# Side-chain swaps in a minibinder against shikimate kinase

The starting design is a 93-residue minibinder that rests mainly its first and fourth helices against shikimate kinase from *Mobiluncus mulieris*, with two strands touching the target as well. All structures here are modelled, so every effect on binding is a prediction, not a measurement.

Target sequence: MMASHLALVSLPGAHLVDLARLLGERSGWPVIEVHEAADLLKADLTQPGIWVLPSNILETPVANRVEEFQVEGGRLIFVSMTWEDSWKAATAGMAPHESGLPWRATYRQLARERMRCLRKLADSEVSGNGTLAEVADRIEAEFGGKPV

Starting binder: NKLNLRIPKEQLKKILKGLEQYKKNLVKYYEDDPELVKRIEKAFADIVKEFKKMKKEFYKLSEILKVIRKALDKYKLSEAIFKATEFIVNIMF

Co-folded model of the target and the binder:
Amino acid sequence: MMASHLALVSLPGAHLVDLARLLGERSGWPVIEVHEAADLLKADLTQPGIWVLPSNILETPVANRVEEFQVEGGRLIFVSMTWEDSWKAATAGMAPHESGLPWRATYRQLARERMRCLRKLADSEVSGNGTLAEVADRIEAEFGGKPV
Amino acid sequence: NKLNLRIPKEQLKKILKGLEQYKKNLVKYYEDDPELVKRIEKAFADIVKEFKKMKKEFYKLSEILKVIRKALDKYKLSEAIFKATEFIVNIMF
């Protein structure tokens, strides 16, 4: 019987790699970082582990690969965060915006739509609020205490 | 960093939807300057035309941004508008 494997997705800035590394440390499962969505087109979706997915997985043909992962017994978890926290992370280290251009408002609109779509695609949603340990505890509770 | 990301051509439609939302917000932001609004609308229309010509299976993000930069420069739009447009495109990936 093939073991389940896990994939994590969120908005930009969710620190999913750090979370996946903690889960991997606790479980003994390898961490598989997918740095760009195009890499999913060629990936071995049967490789067990804790997959970290980029946020732009909602369009075909990449979305079809994510669905194939789920059909093969993989679980996709949306690790939720607010659009405000994502905005802060995405603009960290940038000089204060001085022009008053409407990019924050545009980011909010795009992030809210992406969250809606990720909730629809994911098998589960887990709050990303709190410490990495608290988030990892929530994910482990979803899977009966130990990732497979 | 992200400039070497390989973007499937199917995701160009998603980029255009995000750019359309940004254009609408930008036009509202500059609504009291109709000549600037006209240049913004022309630049984004040119981006749409150029994206429709793009037929390769993949594009580097840098190639996509070059198309955008060229259209904004043609209509004398500011570096600030380009930087914000670049940011909007980057957050899709």

The binder's first helix runs from target Glu59 and Pro61 to the target loop around Pro102. Its fourth helix meets a hydrophobic patch that includes target Trp103 and Tyr107.

## Candidate 1

What happens when the binder takes Asn25→His, Phe87→Tyr and Phe93→Thr? Computed binding goes down, and the binder's placement becomes uncertain. Binder Phe87 sits among target Trp87, Met94, Trp103 and Tyr107, where an added hydroxyl may be costly to bury, though either other swap could be responsible.

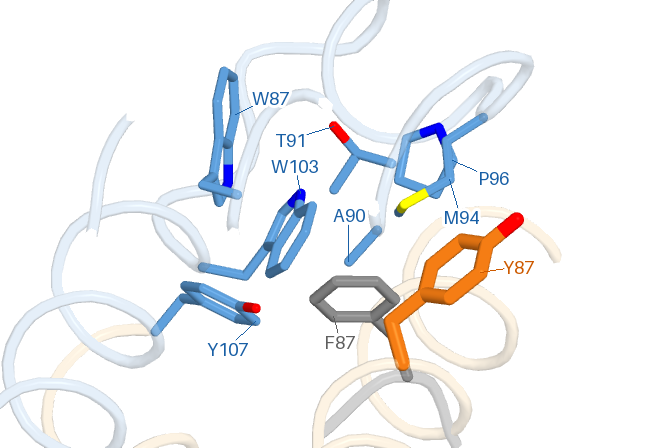
Phe87→Tyr, old side chain gray and new orange, with target residues including Trp87, Trp103 and Tyr107 in blue. Here and below, any dashes link polar atoms that lie close in one sampled model; some don't hold up in repeat predictions, and the text doesn't count them.

## Candidate 2

How do Arg6→Trp, Leu26→Lys and Lys83→Leu fare? They bring a large predicted loss, with no reliable placement. Tryptophan cannot replace binder Arg6's salt bridges to target Glu36 and Asp39, and lysine puts a charge where binder Leu26 meets target Pro102. Either could contribute.

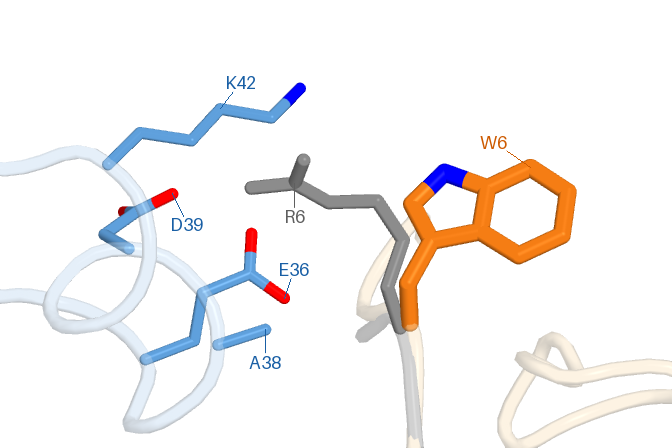
Arg6→Trp, overlaid on the earlier pose, near target Glu36 and Asp39.

## Candidate 3

What does Gln21→Ser do? The design is less likely to bind, by the model, and its pose is uncertain. Serine is probably too short to keep this first-helix glutamine's contact with target Gln109.

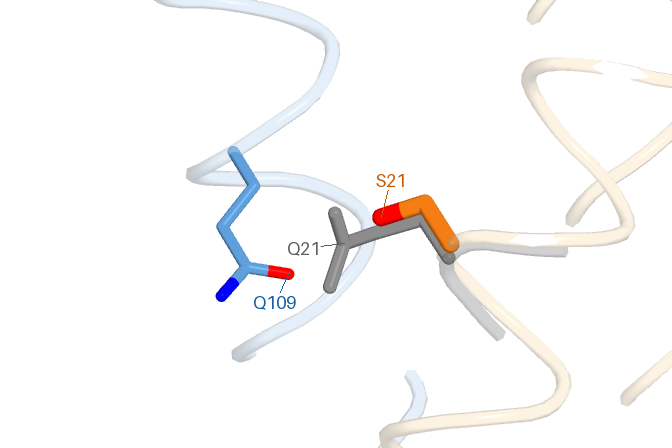
Gln21→Ser, overlaid on the earlier pose, beside target Gln109.

## Candidate 4

What about Leu5→Ala, Phe87→Leu and Phe93→Ser? These are expected to hurt greatly, and no dependable pose emerges. All three shrink side chains that touch the target, at Glu36, the hydrophobic patch and Asn56 respectively, so lost packing is a plausible cause.

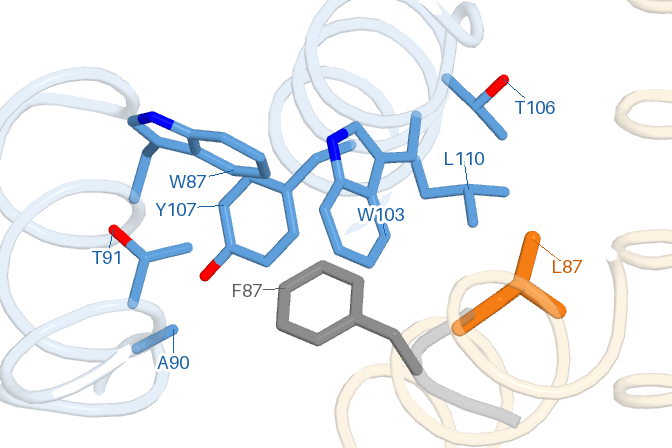
Phe87→Leu, overlaid on the earlier pose, among target Trp87, Trp103 and Tyr107.

## Candidate 5

What follows from Phe58→Ile and Met92→Ala? Computed binding drops sharply, leaving the pose in doubt. Binder Phe58 originally rests against target Leu41, while binder Met92 has a backbone hydrogen bond with target Arg114. Smaller side chains may support these contacts less well.

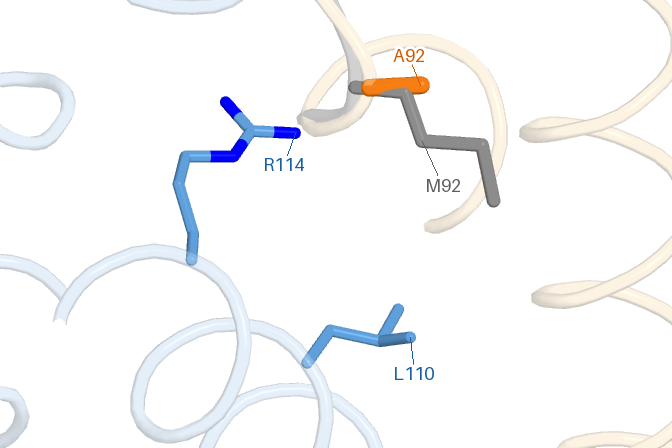
Met92→Ala near target Leu110 and Arg114.

## Candidate 6

How does Lys14→Ser play out? It is a predicted gain and becomes the best design so far. This first-helix position trades a salt bridge with target Glu59 for a hydrogen bond, and binder Arg6 adds contact with target Glu36. A short donor may fit here more easily than a long, flexible lysine.

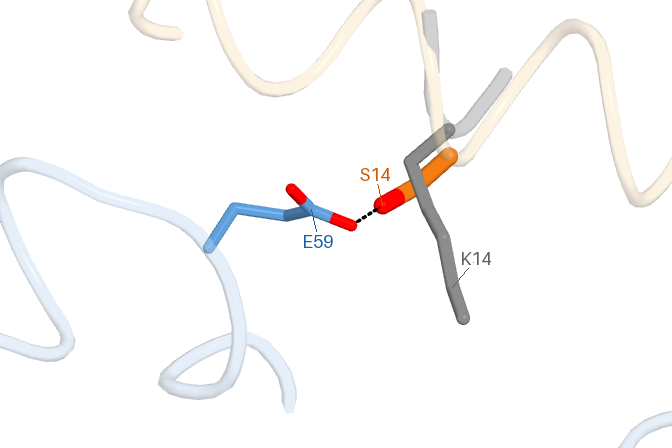
Lys14→Ser beside target Glu59.

## Candidate 7

With Ser14 carried forward, what does Asn25→Leu do? The modelled interaction gets much weaker, with no trustworthy pose. Binder Asn25 hydrogen-bonds to target Thr106 and Gln109. Leucine is similar in size but cannot make those bonds, suggesting that polarity matters here.

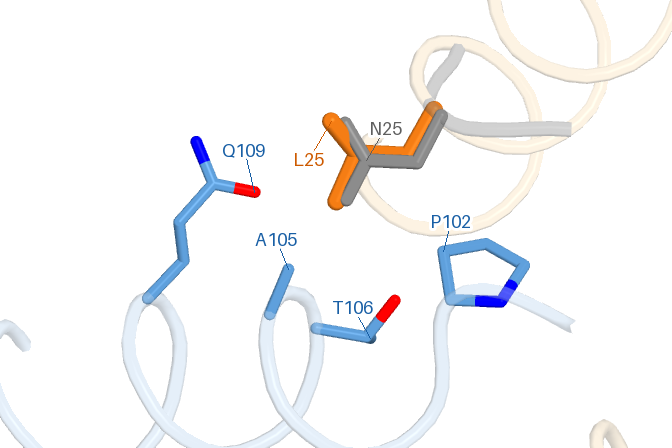
Asn25→Leu near target Pro102, Thr106 and Gln109.

## Candidate 8

Does Gln21→Asn change anything? Computed binding goes down. One methylene shorter, asparagine loses the hydrogen bond to target Gln109 and only grazes that helix, while binder Arg6 gives up its added contact with target Glu36. Keeping the amide appears insufficient without close packing.

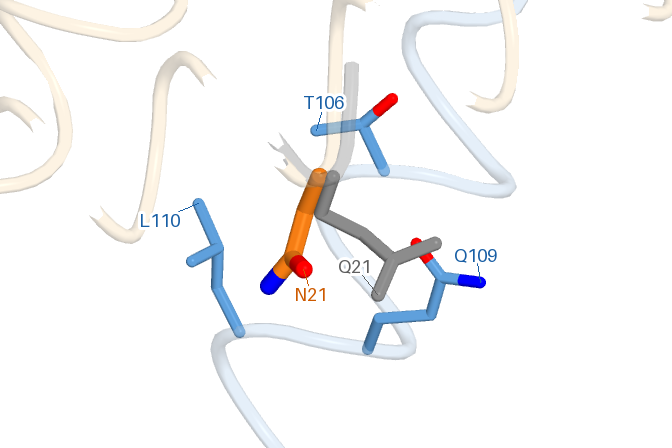
Gln21→Asn facing target Thr106, Gln109 and Leu110.

## Candidate 9

What comes of Lys17→Arg with Phe93→Val? The modelled interaction gets stronger, and both swaps join the best design so far. Binder Arg17 forms a salt bridge with target Glu59, where lysine had no steady partner, while Val93 keeps only a trace of phenylalanine's contact with target Asn56.

Elsewhere, binder Pro8 and Gln21 gain packing, and binder Met92 loses its bond with target Arg114. The new bridge may drive the gain, but neither swap is tested alone.

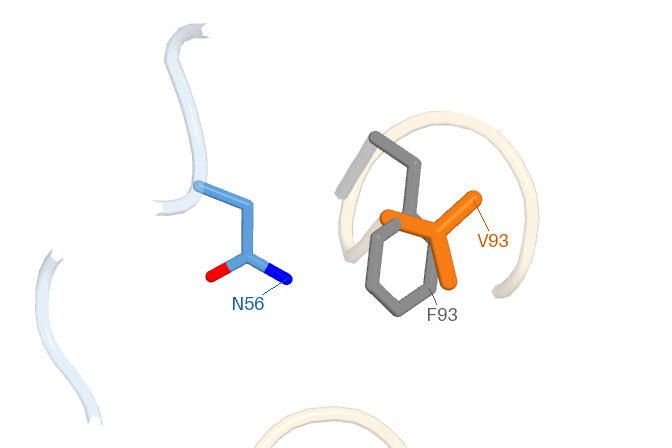
Phe93→Val beside target Asn56.

## Candidate 10

Where do Glu10→Ile and Val93→Thr lead? To a large predicted loss. Binder position 10 keeps touching target Pro61 but exchanges target Thr60 for Ala38, and binder Thr93 has no lasting contact. Binder Leu5 and Arg6 also lose interactions with target Glu36, which may be the greater cost.

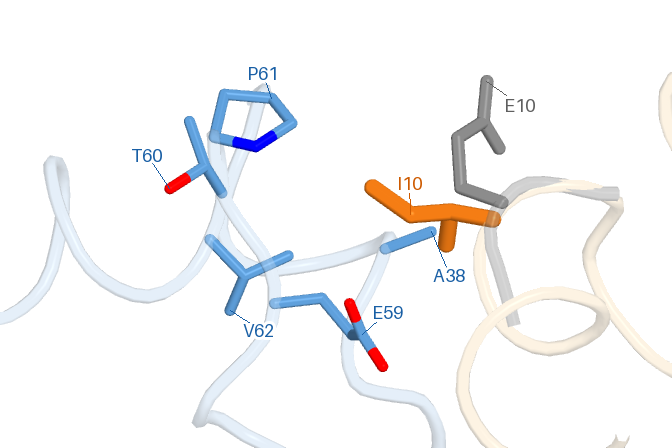
Glu10→Ile, with the old binder overlaid on the new pose, near target Ala38, Thr60 and Pro61.

## Candidate 11

What is the effect of Leu26→Ile? It is expected to hurt. Both side chains lie against target Pro102, so the contacts do not explain the difference.

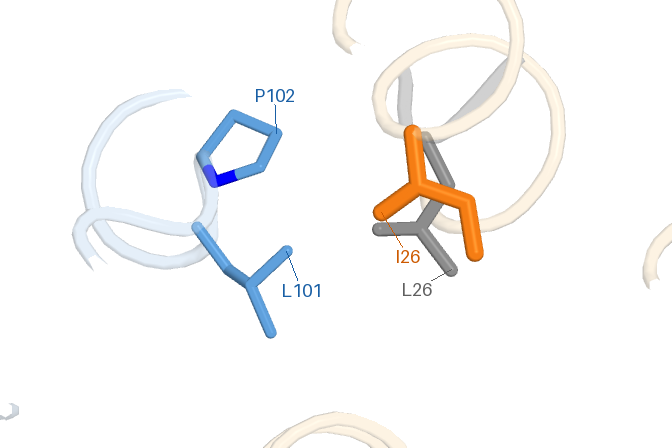
Leu26→Ile beside target Leu101 and Pro102.

## Candidate 12

How does the design respond to Asn25→Leu, Lys83→Ile and Met92→Leu? By the model, it is far less likely to bind. It adopts a different pose, with binder Leu25 against target Trp103 and Thr106 and asparagine's hydrogen bonds gone. This echoes candidate 7, although the other swaps may contribute.

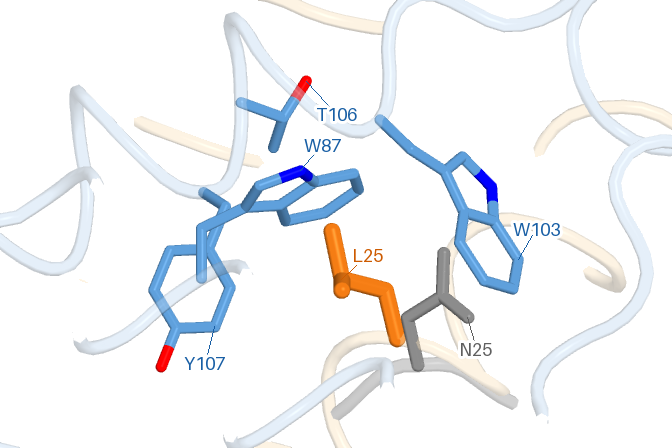
Asn25→Leu, with the old binder overlaid on the new pose, near target Trp103 and Thr106.

## Candidate 13

And Tyr30→Glu? Computed binding stays about level, so the best design so far keeps tyrosine. Glutamate retains little of the ring's contact with target Leu101, suggesting that this contact contributes little.

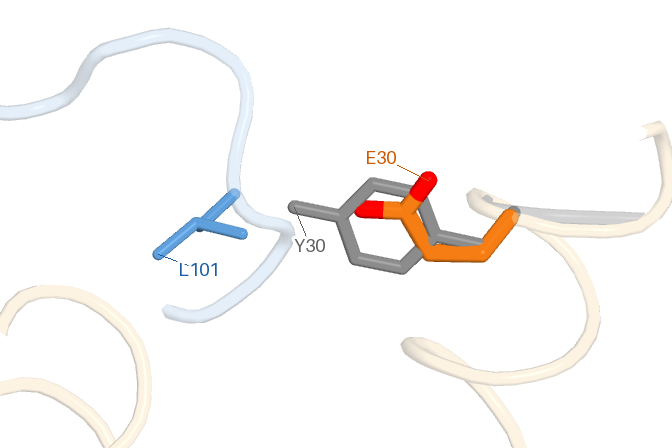
Tyr30→Glu beside target Leu101.

## Candidate 14

What do Asn25→Leu, Lys83→Glu and Met92→Phe do together? The predicted loss is large, and the binder cannot be placed reliably. Removing binder Asn25's hydrogen bonds is again a likely cause, obscuring any effect of the two fourth-helix swaps.

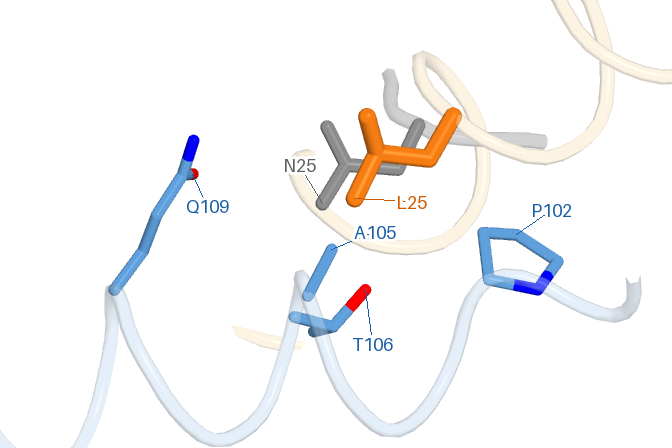
Asn25→Leu among target Pro102, Ala105, Thr106 and Gln109.

## Candidate 15

How does Pro8→Val fare in the first strand? Computed binding falls steeply. The pose shifts, moving this position from target Ala38 to Thr60. Binder Phe58 gains contacts, but binder Leu5 and Arg6 lose interactions with target Glu36. Proline's rigidity may hold the strand in place.

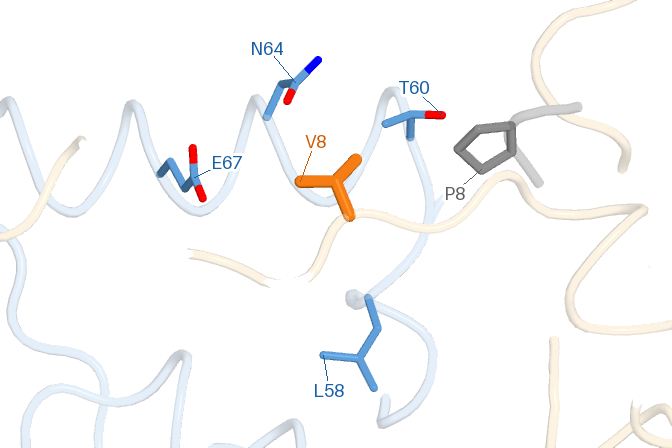
Pro8→Val, with the old binder overlaid on the new pose, near target Leu58 and Thr60.

## Candidate 16

What happens with Glu10→Pro and Asn25→Ser? The modelled interaction gets weaker. Binder Pro10 loses touch with target Thr60, and binder Ser25 bonds to target Thr106 but not Gln109. New contacts with target Ser99 and Leu101 apparently do not compensate.

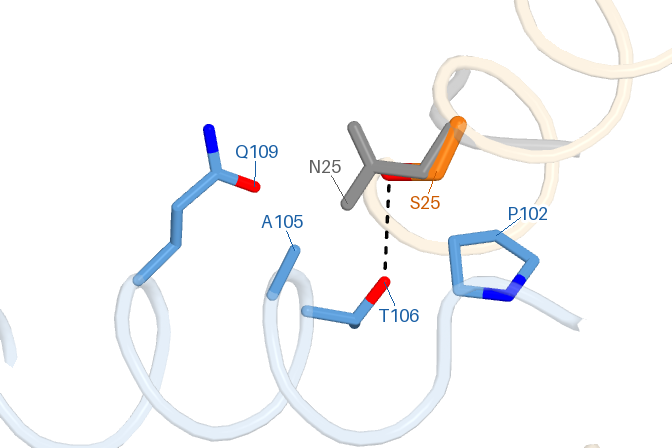
Asn25→Ser near target Pro102, Thr106 and Gln109.

## Candidate 17

What results from Gln21→Val, Leu26→Phe and Ile91→Ala? The design is more likely to bind, by the model, and all three swaps are kept. Binder Val21 still nestles against target Thr106, Gln109 and Leu110 without a hydrogen bond, so packing may be what serine and asparagine lacked. Binder Phe26 covers target Leu101 as well as Pro102, while binder Ala91 stays against target Tyr107 but loses the backbone bond with target Arg114.

Binder Arg17 also switches its salt bridge from target Glu59 to Glu113, and binder Tyr30 replaces Tyr29 in bonding to target Gly100's backbone. No single swap can take the credit.

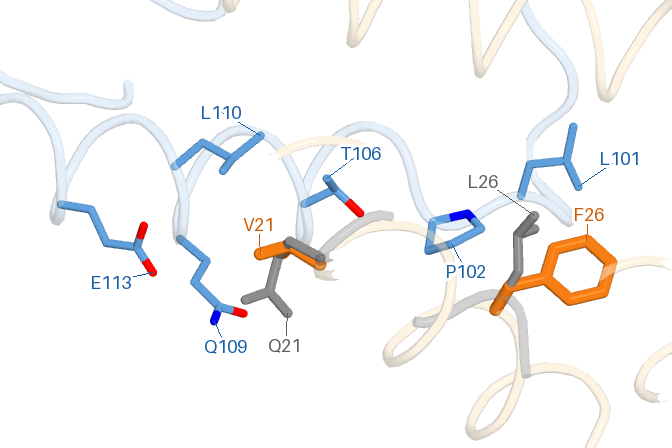
Gln21→Val and Leu26→Phe with target Leu101, Pro102, Thr106, Gln109 and Leu110.

## What does this target want?

Candidate 17 is the best overall, with a large predicted gain over the start and a confidently modelled interface. It carries Lys14→Ser, Lys17→Arg, Gln21→Val, Leu26→Phe, Ile91→Ala and Phe93→Val.

Final binder: NKLNLRIPKEQLKSILRGLEVYKKNFVKYYEDDPELVKRIEKAFADIVKEFKKMKKEFYKLSEILKVIRKALDKYKLSEAIFKATEFIVNAMV

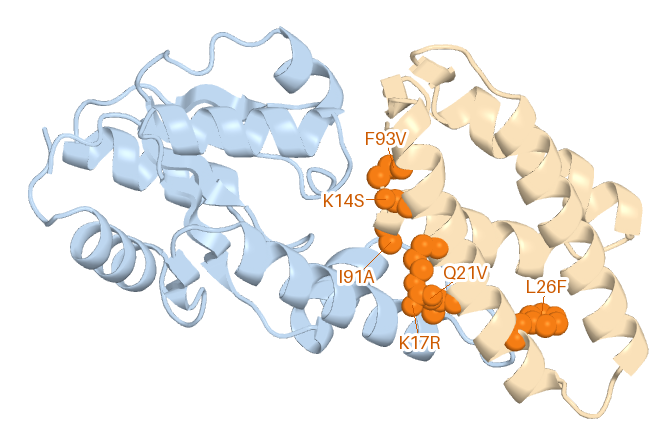
The final complex, target pale blue and binder pale orange, with side chains that differ from the start as orange spheres.

Along the binder's first helix, the predictions favor a small hydrogen-bond donor at 14 for target Glu59, arginine at 17 for a nearby glutamate, and asparagine at 25 for target Thr106. They also favor close packing at 21 and an aromatic ring at 26, though the evidence for Arg17, Val21 and Phe26 comes from combined swaps.

Elsewhere, the favored designs keep binder Phe87 in the hydrophobic patch, and binder Arg6, with Pro8 nearby, paired with target Glu36 and Asp39. Binder position 30 appears tolerant, and 91 and 93 can be smaller. The predictions argue against leucine at 25, short polar side chains at 21, isoleucine at 26, and swaps that pull the first strand away from target Glu36.